An isoleucine flanked by arginines and lysines marks a helix in this site on the tRNA (cytidine/uridine-2'-O-)-methyltransferase TrmJ from Pseudomonadota. The design facing it is an 81-residue helical minibinder. All structures and outcomes here come from computed predictions, not from measurements of affinity.

Target: MTLDSVRVILVRPTHPGNIGAAARAMANMGLENLCLVEPRTFPSPEALARAAGAEWLLSTARVCETLDEAVAECGLVIGSSARHRTVRWPVLEPESAMALAYRASQKGNVALVFGQEASGLTNEELERCQVHVRIPVNPAFPSVNLAAAVIVLAYELKKAEAQCGGCDITLAATDSAEADAESFATAENVQRFFVHLETVLREIGFLKSPSEKLLRKVKRIFSRTPLLEDDINILRGVLSAVQGHKAQPRGKSRIR

Starting design: MDDDDDEARIAALIELLLGFLIAHIERTEDPEDQEERYEALEEVIDEAEDDFDPSPADRRAYRAARRAARAAMRRRRRRRR

This is the structural model for those sequences.
Amino acid sequence: MTLDSVRVILVRPTHPGNIGAAARAMANMGLENLCLVEPRTFPSPEALARAAGAEWLLSTARVCETLDEAVAECGLVIGSSARHRTVRWPVLEPESAMALAYRASQKGNVALVFGQEASGLTNEELERCQVHVRIPVNPAFPSVNLAAAVIVLAYELKKAEAQCGGCDITLAATDSAEADAESFATAENVQRFFVHLETVLREIGFLKSPSEKLLRKVKRIFSRTPLLEDDINILRGVLSAVQGHKAQPRGKSRIR
Amino acid sequence: MDDDDDEARIAALIELLLGFLIAHIERTEDPEDQEERYEALEEVIDEAEDDFDPSPADRRAYRAARRAARAAMRRRRRRRR
């Protein structure tokens, strides 16, 4: 089940009716993994009523305290943005974003993240997303209801699945060792890497100032393009060797 | 702890980290985002030289990274026509 790897995440949803409507939209398109980050009111009779046949999605929904918790095991995190931003970010149209999401779902977990109804995702929340998607809308009436945004992206994802549906035998025969070699690192492993990096950089004196400005700039370079699991493994091996716990890769120092 | 060994380990880490940063930026498909990331890399190097007391080996690594970033940005600008 390829779409089982896709998780819909609603961040700080304020209207329980929208949670129910989003669950129904998910069910229409075959998405079954709902996660709620800090919902204002949940569970709720209004959410159940609006789910209308998809109540089982609400009963199995995961409730998280933070977005980091919700995406911890995801290798690709796609954020939905309803508005133009003054900050330049790689932004895809729904069709391209969901084609990418479908391909990534063959190699690991994918998160589709939707922000609060009135304000969308904050800048801090967008920093957790490697890819941003924007639904093209009438600029005179740009606000899209949360459940409507969900069904637009879920439909494009369903469409991407249909265009590639003949590849199921490849999924069943996939060698996990080859998939791991090209797999994106999970958000949790990326966070562990950043903690490790900060520790070592402070130990060697690279981060002397109490300001975290430098570390944030380094994180930005890494966080807007998905990191590969193999790259993180190599980097952590080097960090450990600097701490004196593992041998460094010997290739560069072999002659010297 | 041997000071020469520590300095060599730190220089190796900095060189490898800068190389991975450049390789990571090169995987960015959007040319404007890639240019923005190379600008951020130069800012990281500038701040490191201000706050971190770099060895001569560290300074060589910083100069090499700056040259690579600028060369990559020139190639992208010429190719976008």

Residues cited with numbers above 81 belong to the target, and the rest to the binder. Each mutant is made from the running best, initially the starting design, and compared with it.

## Mutant 1: E43Q/F52H

On the binder's second helix, E43 forms a salt bridge with target K217, while loop residue F52 rests against G205 and F206. The predicted effect is neutral. Q43 only grazes K217, and H52 meets F206 and K208, suggesting that neither original side chain is essential.

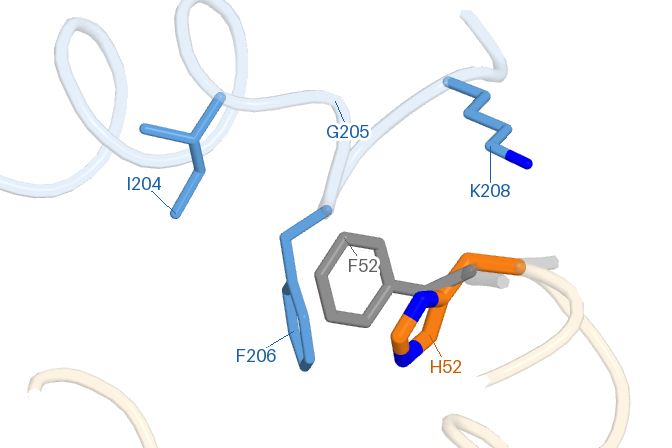
F52H, with the old side chain in gray, the new one in orange, and target I204, G205, F206 and K208 in blue. The close-ups each come from a single predicted structure, whose polar contacts are dashed; some don't hold up in repeat predictions, and the text doesn't count them.

## Mutant 2: L21V/L41I

L21, on the first helix, contacts target I221 and F222, and L41 meets I221 from the second. This mutant is expected to be a weaker binder. It cannot be placed reliably on the target, so its contacts are unknown. Beta-branched side chains may fit poorly here, but either mutation could be responsible.

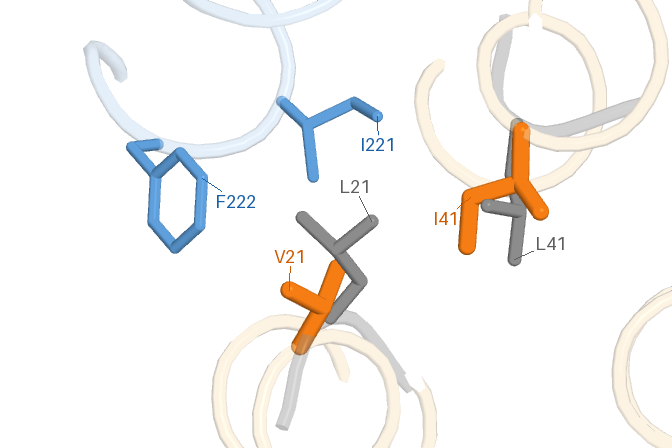
L21V/L41I beside target I221 and F222.

## Mutant 3: R37M

R37, on the second helix, hydrogen-bonds to the backbone of target I221 and R224, but also lies against R224, close to its positive charge. Predicted affinity is essentially unchanged. M37 lies along both residues, so packing and relief from repulsion may offset the lost bonds.

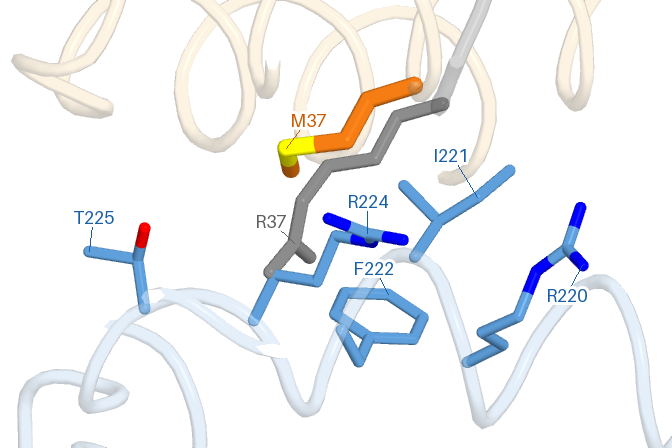
R37M among target I221, R224 and T225.

## Mutant 4: A40L

The small A40, also on the second helix, touches target I221. The predicted effect is strongly positive, and this mutant becomes the running best. L40 reaches both I221 and R220, probably burying nonpolar surface that a methyl group leaves uncovered.

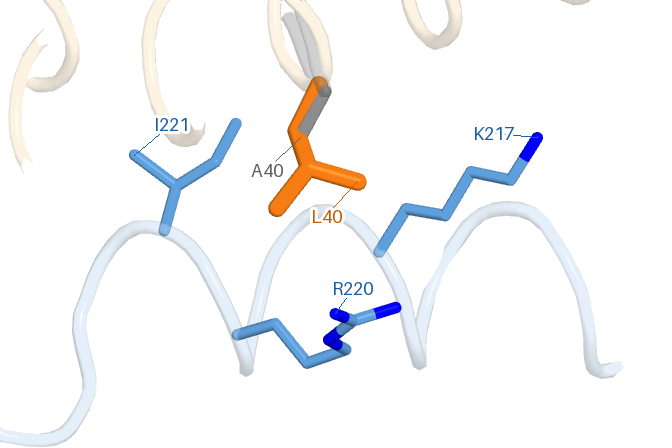
A40L with target K217, R220 and I221.

## Mutant 5: D4E

D4 sits early in the first helix and has no lasting contact with the target. By the score, the mutant is level with the running best, which stays. E4 finds no steady partner either, consistent with a conservative change outside the interface.

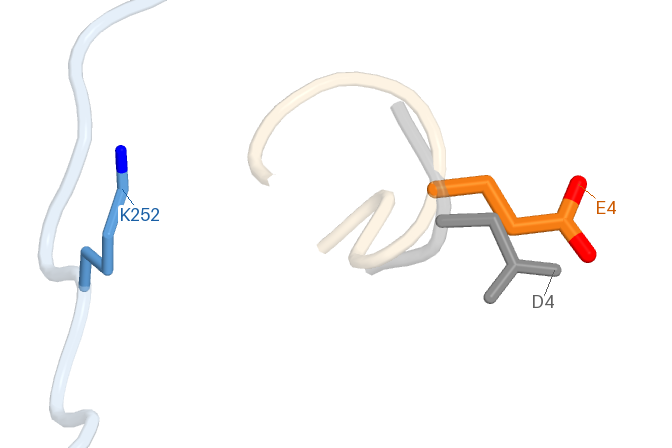
D4E and target K252.

## Mutant 6: L21E/D51E

L21 lies against target I221 and F222, while D51, at the end of the second helix, brushes K208. The pair is expected to reduce affinity sharply. E51 hydrogen-bonds to the backbone of K208 and S209, but the binder shifts, and both E21 and H24 lack contact with F222. A charge on this nonpolar patch is the likely cost, though it is not tested alone.

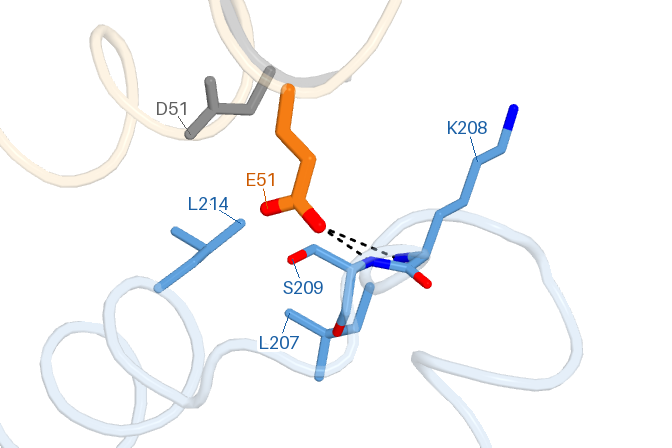
D51E near target K208 and S209, with the old binder laid onto the new pose.

## Mutant 7: M1L/I10T/L17V

The terminal M1 has no steady partner; on the first helix, I10 touches target I204 and L17 touches F222. The mutant is far inferior by the score. T10 retains I204 and L1 stays free, but V17 leaves F222 and only skims L197. Shortening residue 17 plausibly loosens the packing, although T10 may contribute.

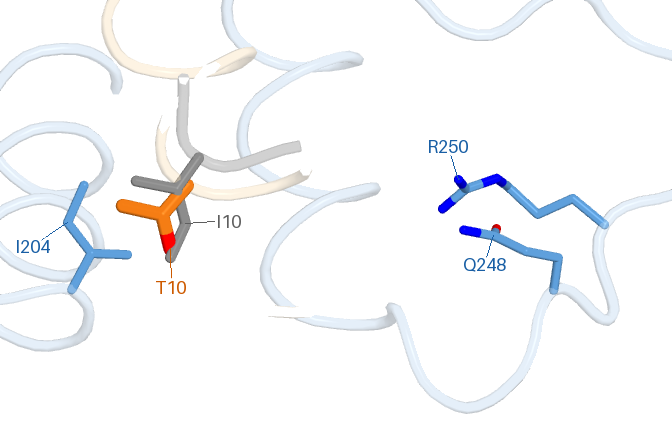
I10T with target I204, Q248 and R250.

## Mutant 8: D4P/L41F/S55A

Of these three binder residues, only L41 steadily touches the target, at I221. The predicted effect is strongly negative. F41 still meets I221, P4 and A55 remain unengaged, and the scattered contact changes elsewhere do not explain the result. Crowding by the ring or disturbance of the first helix by proline are both possible.

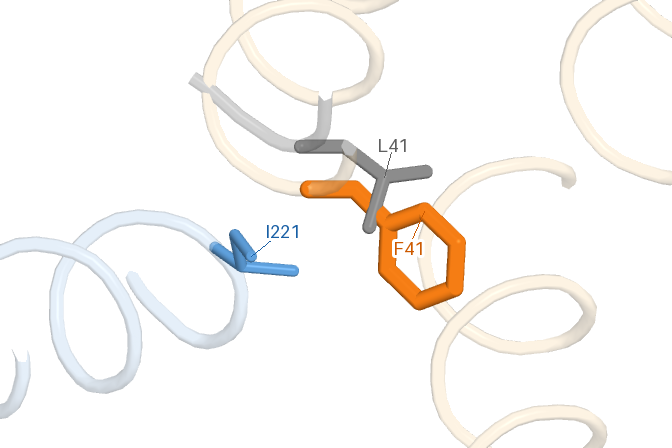
L41F beside target I221.

## Mutant 9: D6E/F20A/R37N

On the first helix, D6 has no steady partner and F20 covers target D231, I234 and L235. R37 bonds to the I221 backbone and leans on R224. Together the mutations are expected to reduce affinity. A20 keeps only L235, N37 loses the backbone bond, and binder D33 loses its salt bridge with R224. Reduced reach at position 20 or 37 could account for this.

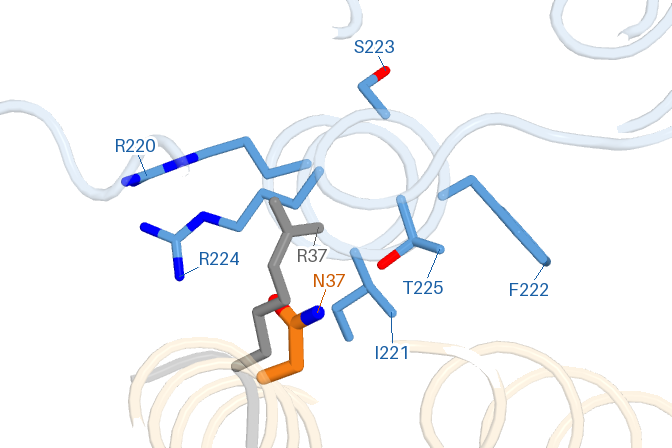
R37N among target I221, S223, R224 and T225.

## Mutant 10: I10N/E36Y

I10 contacts target I204, and E36, on the second helix, pairs with the charge of R224. This mutant is expected to be a stronger binder, and both mutations join A40L in the running best. N10 still touches I204, while Y36 lies against R88, R220 and R224, and binder E39 gains a salt bridge with R88. Aromatic rings pack well against arginine, making Y36 a plausible, though unisolated, source of the gain.

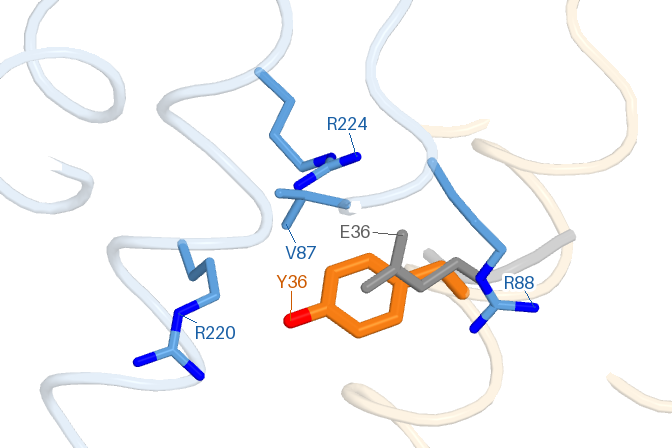
E36Y with target R88, R220 and R224.

## Mutant 11: I25V

I25, late in the first helix, rests on target I221. The predicted effect is negative. Valine is one carbon smaller and scarcely reaches I221, which suggests that this contact needs the longer side chain.

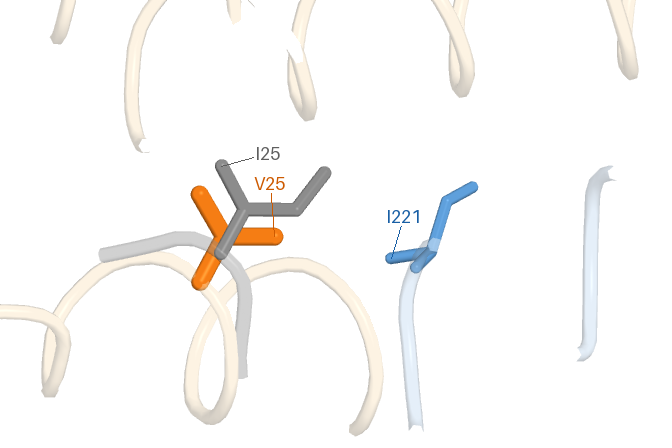
I25V next to target I221.

## Mutant 12: R37N

In the running best, R37 lies against target I221 and R224 and hydrogen-bonds to T225 and the I221 backbone. The mutation is expected to reduce affinity greatly. N37 retains only a glancing contact with R224, and the binder shifts. Since methionine is tolerated in the starting design, length may matter more than charge here.

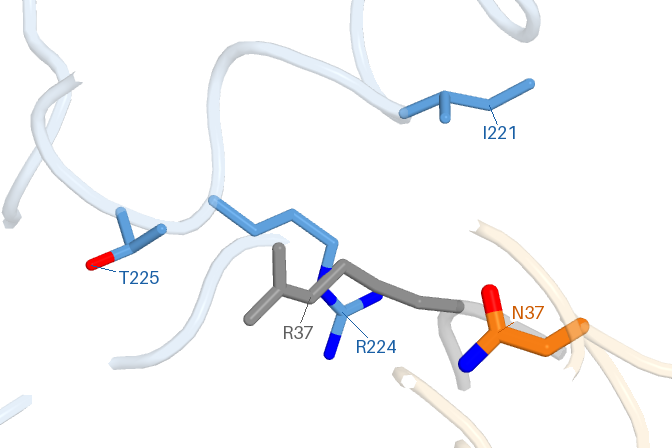
R37N beside target I221, R224 and T225.

## Mutant 13: L16M/D33I

L16, on the first helix, touches target V238; D33, on the second, touches P90 and forms a salt bridge with R224. A much weaker binder is expected. M16 and I33 keep V238 and P90 respectively, but the salt bridge disappears, and binder L13 leaves L239. Removing an acid from this basic patch is a likely cause, though M16 may share the blame.

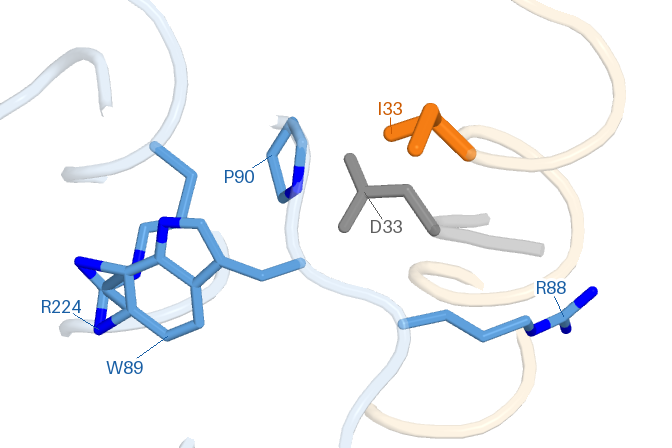
D33I with target R88, W89, P90 and R224.

## Mutant 14: F20A/E26A/D51Q

F20 now contacts target F222, L227, D231 and L235. E26, on the same helix, has no steady partner, and D51 grazes K208 and S209. The combination is expected to enhance affinity and becomes the running best.

The binder settles into a different pose, with A20 against V238 and Q51 bonded to the K208 backbone. Binder R9 gains a hydrogen bond to the Q248 backbone and N10 one to K246, while L16 leaves V238. Removing the ring may permit this rearrangement, but F20A also appears in the inferior mutant 9, so any benefit seems to depend on context.

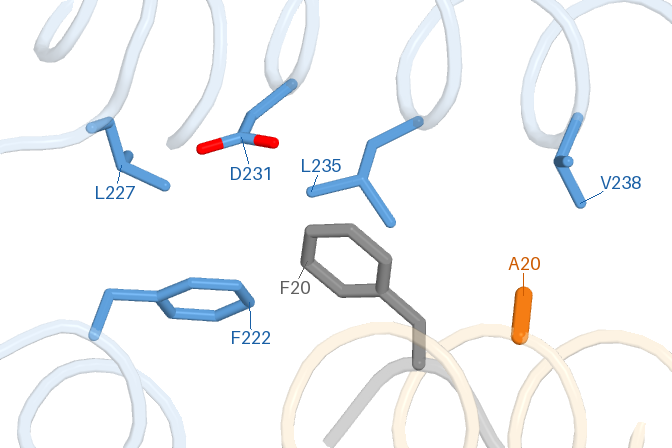
F20A among target F222, L227, D231, L235 and V238.

## Mutant 15: V44I

V44, on the second helix, nestles among target F206, L214, K217 and V218. The mutant is about equal by the score, so valine stays. I44 adds a contact with I221, but binder L41 loses its own and the E39 salt bridge with R88 breaks, perhaps cancelling the gain.

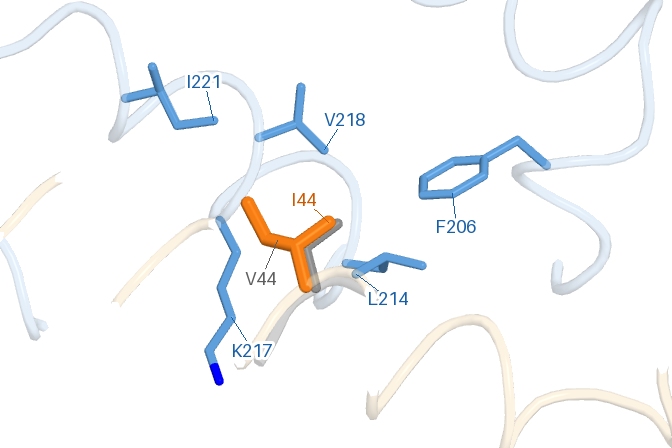
V44I with target F206, L214, K217, V218 and I221.

## What the predictions favor

The overall best carries I10N/F20A/E26A/Y36-forming E36Y/A40L/D51Q. It is far superior to the starting design by the score, and its interface is predicted with confidence.

Final design: MDDDDDEARNAALIELLLGALIAHIARTEDPEDQEYRYELLEEVIDEAEDQFDPSPADRRAYRAARRAARAAMRRRRRRRR

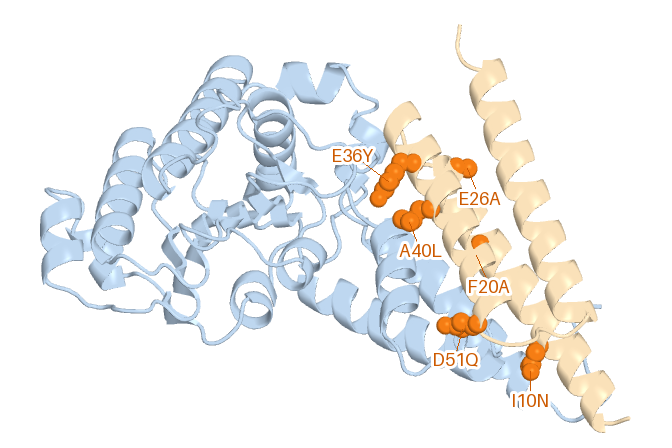
The final complex, with the target in pale blue, the binder in pale orange, and side chains that differ from the start as orange spheres.

The predictions favor a close-fitting nonpolar surface around target I221 and F222, supplied by binder L21, I25, L40 and L41. Leucine at 40 is the clearest single gain, and isoleucine at 25 outperforms valine. L13, I14, L17 and V44 extend this surface toward target L201, I204, F206 and L214.

At the basic rim, they favor a long side chain at 37 and, on evidence from combined mutations, an acid at 33 and tyrosine at 36. Neutral amides at 10 and 51 supply hydrogen bonds in the final pose, which accommodates alanine at 20.

The clearest things to avoid are shorter side chains at 25 and 37. Valine at 17, valine or glutamate at 21, and isoleucine or phenylalanine at 41 also merit caution, although each is predicted to weaken binding only as tested alongside other mutations.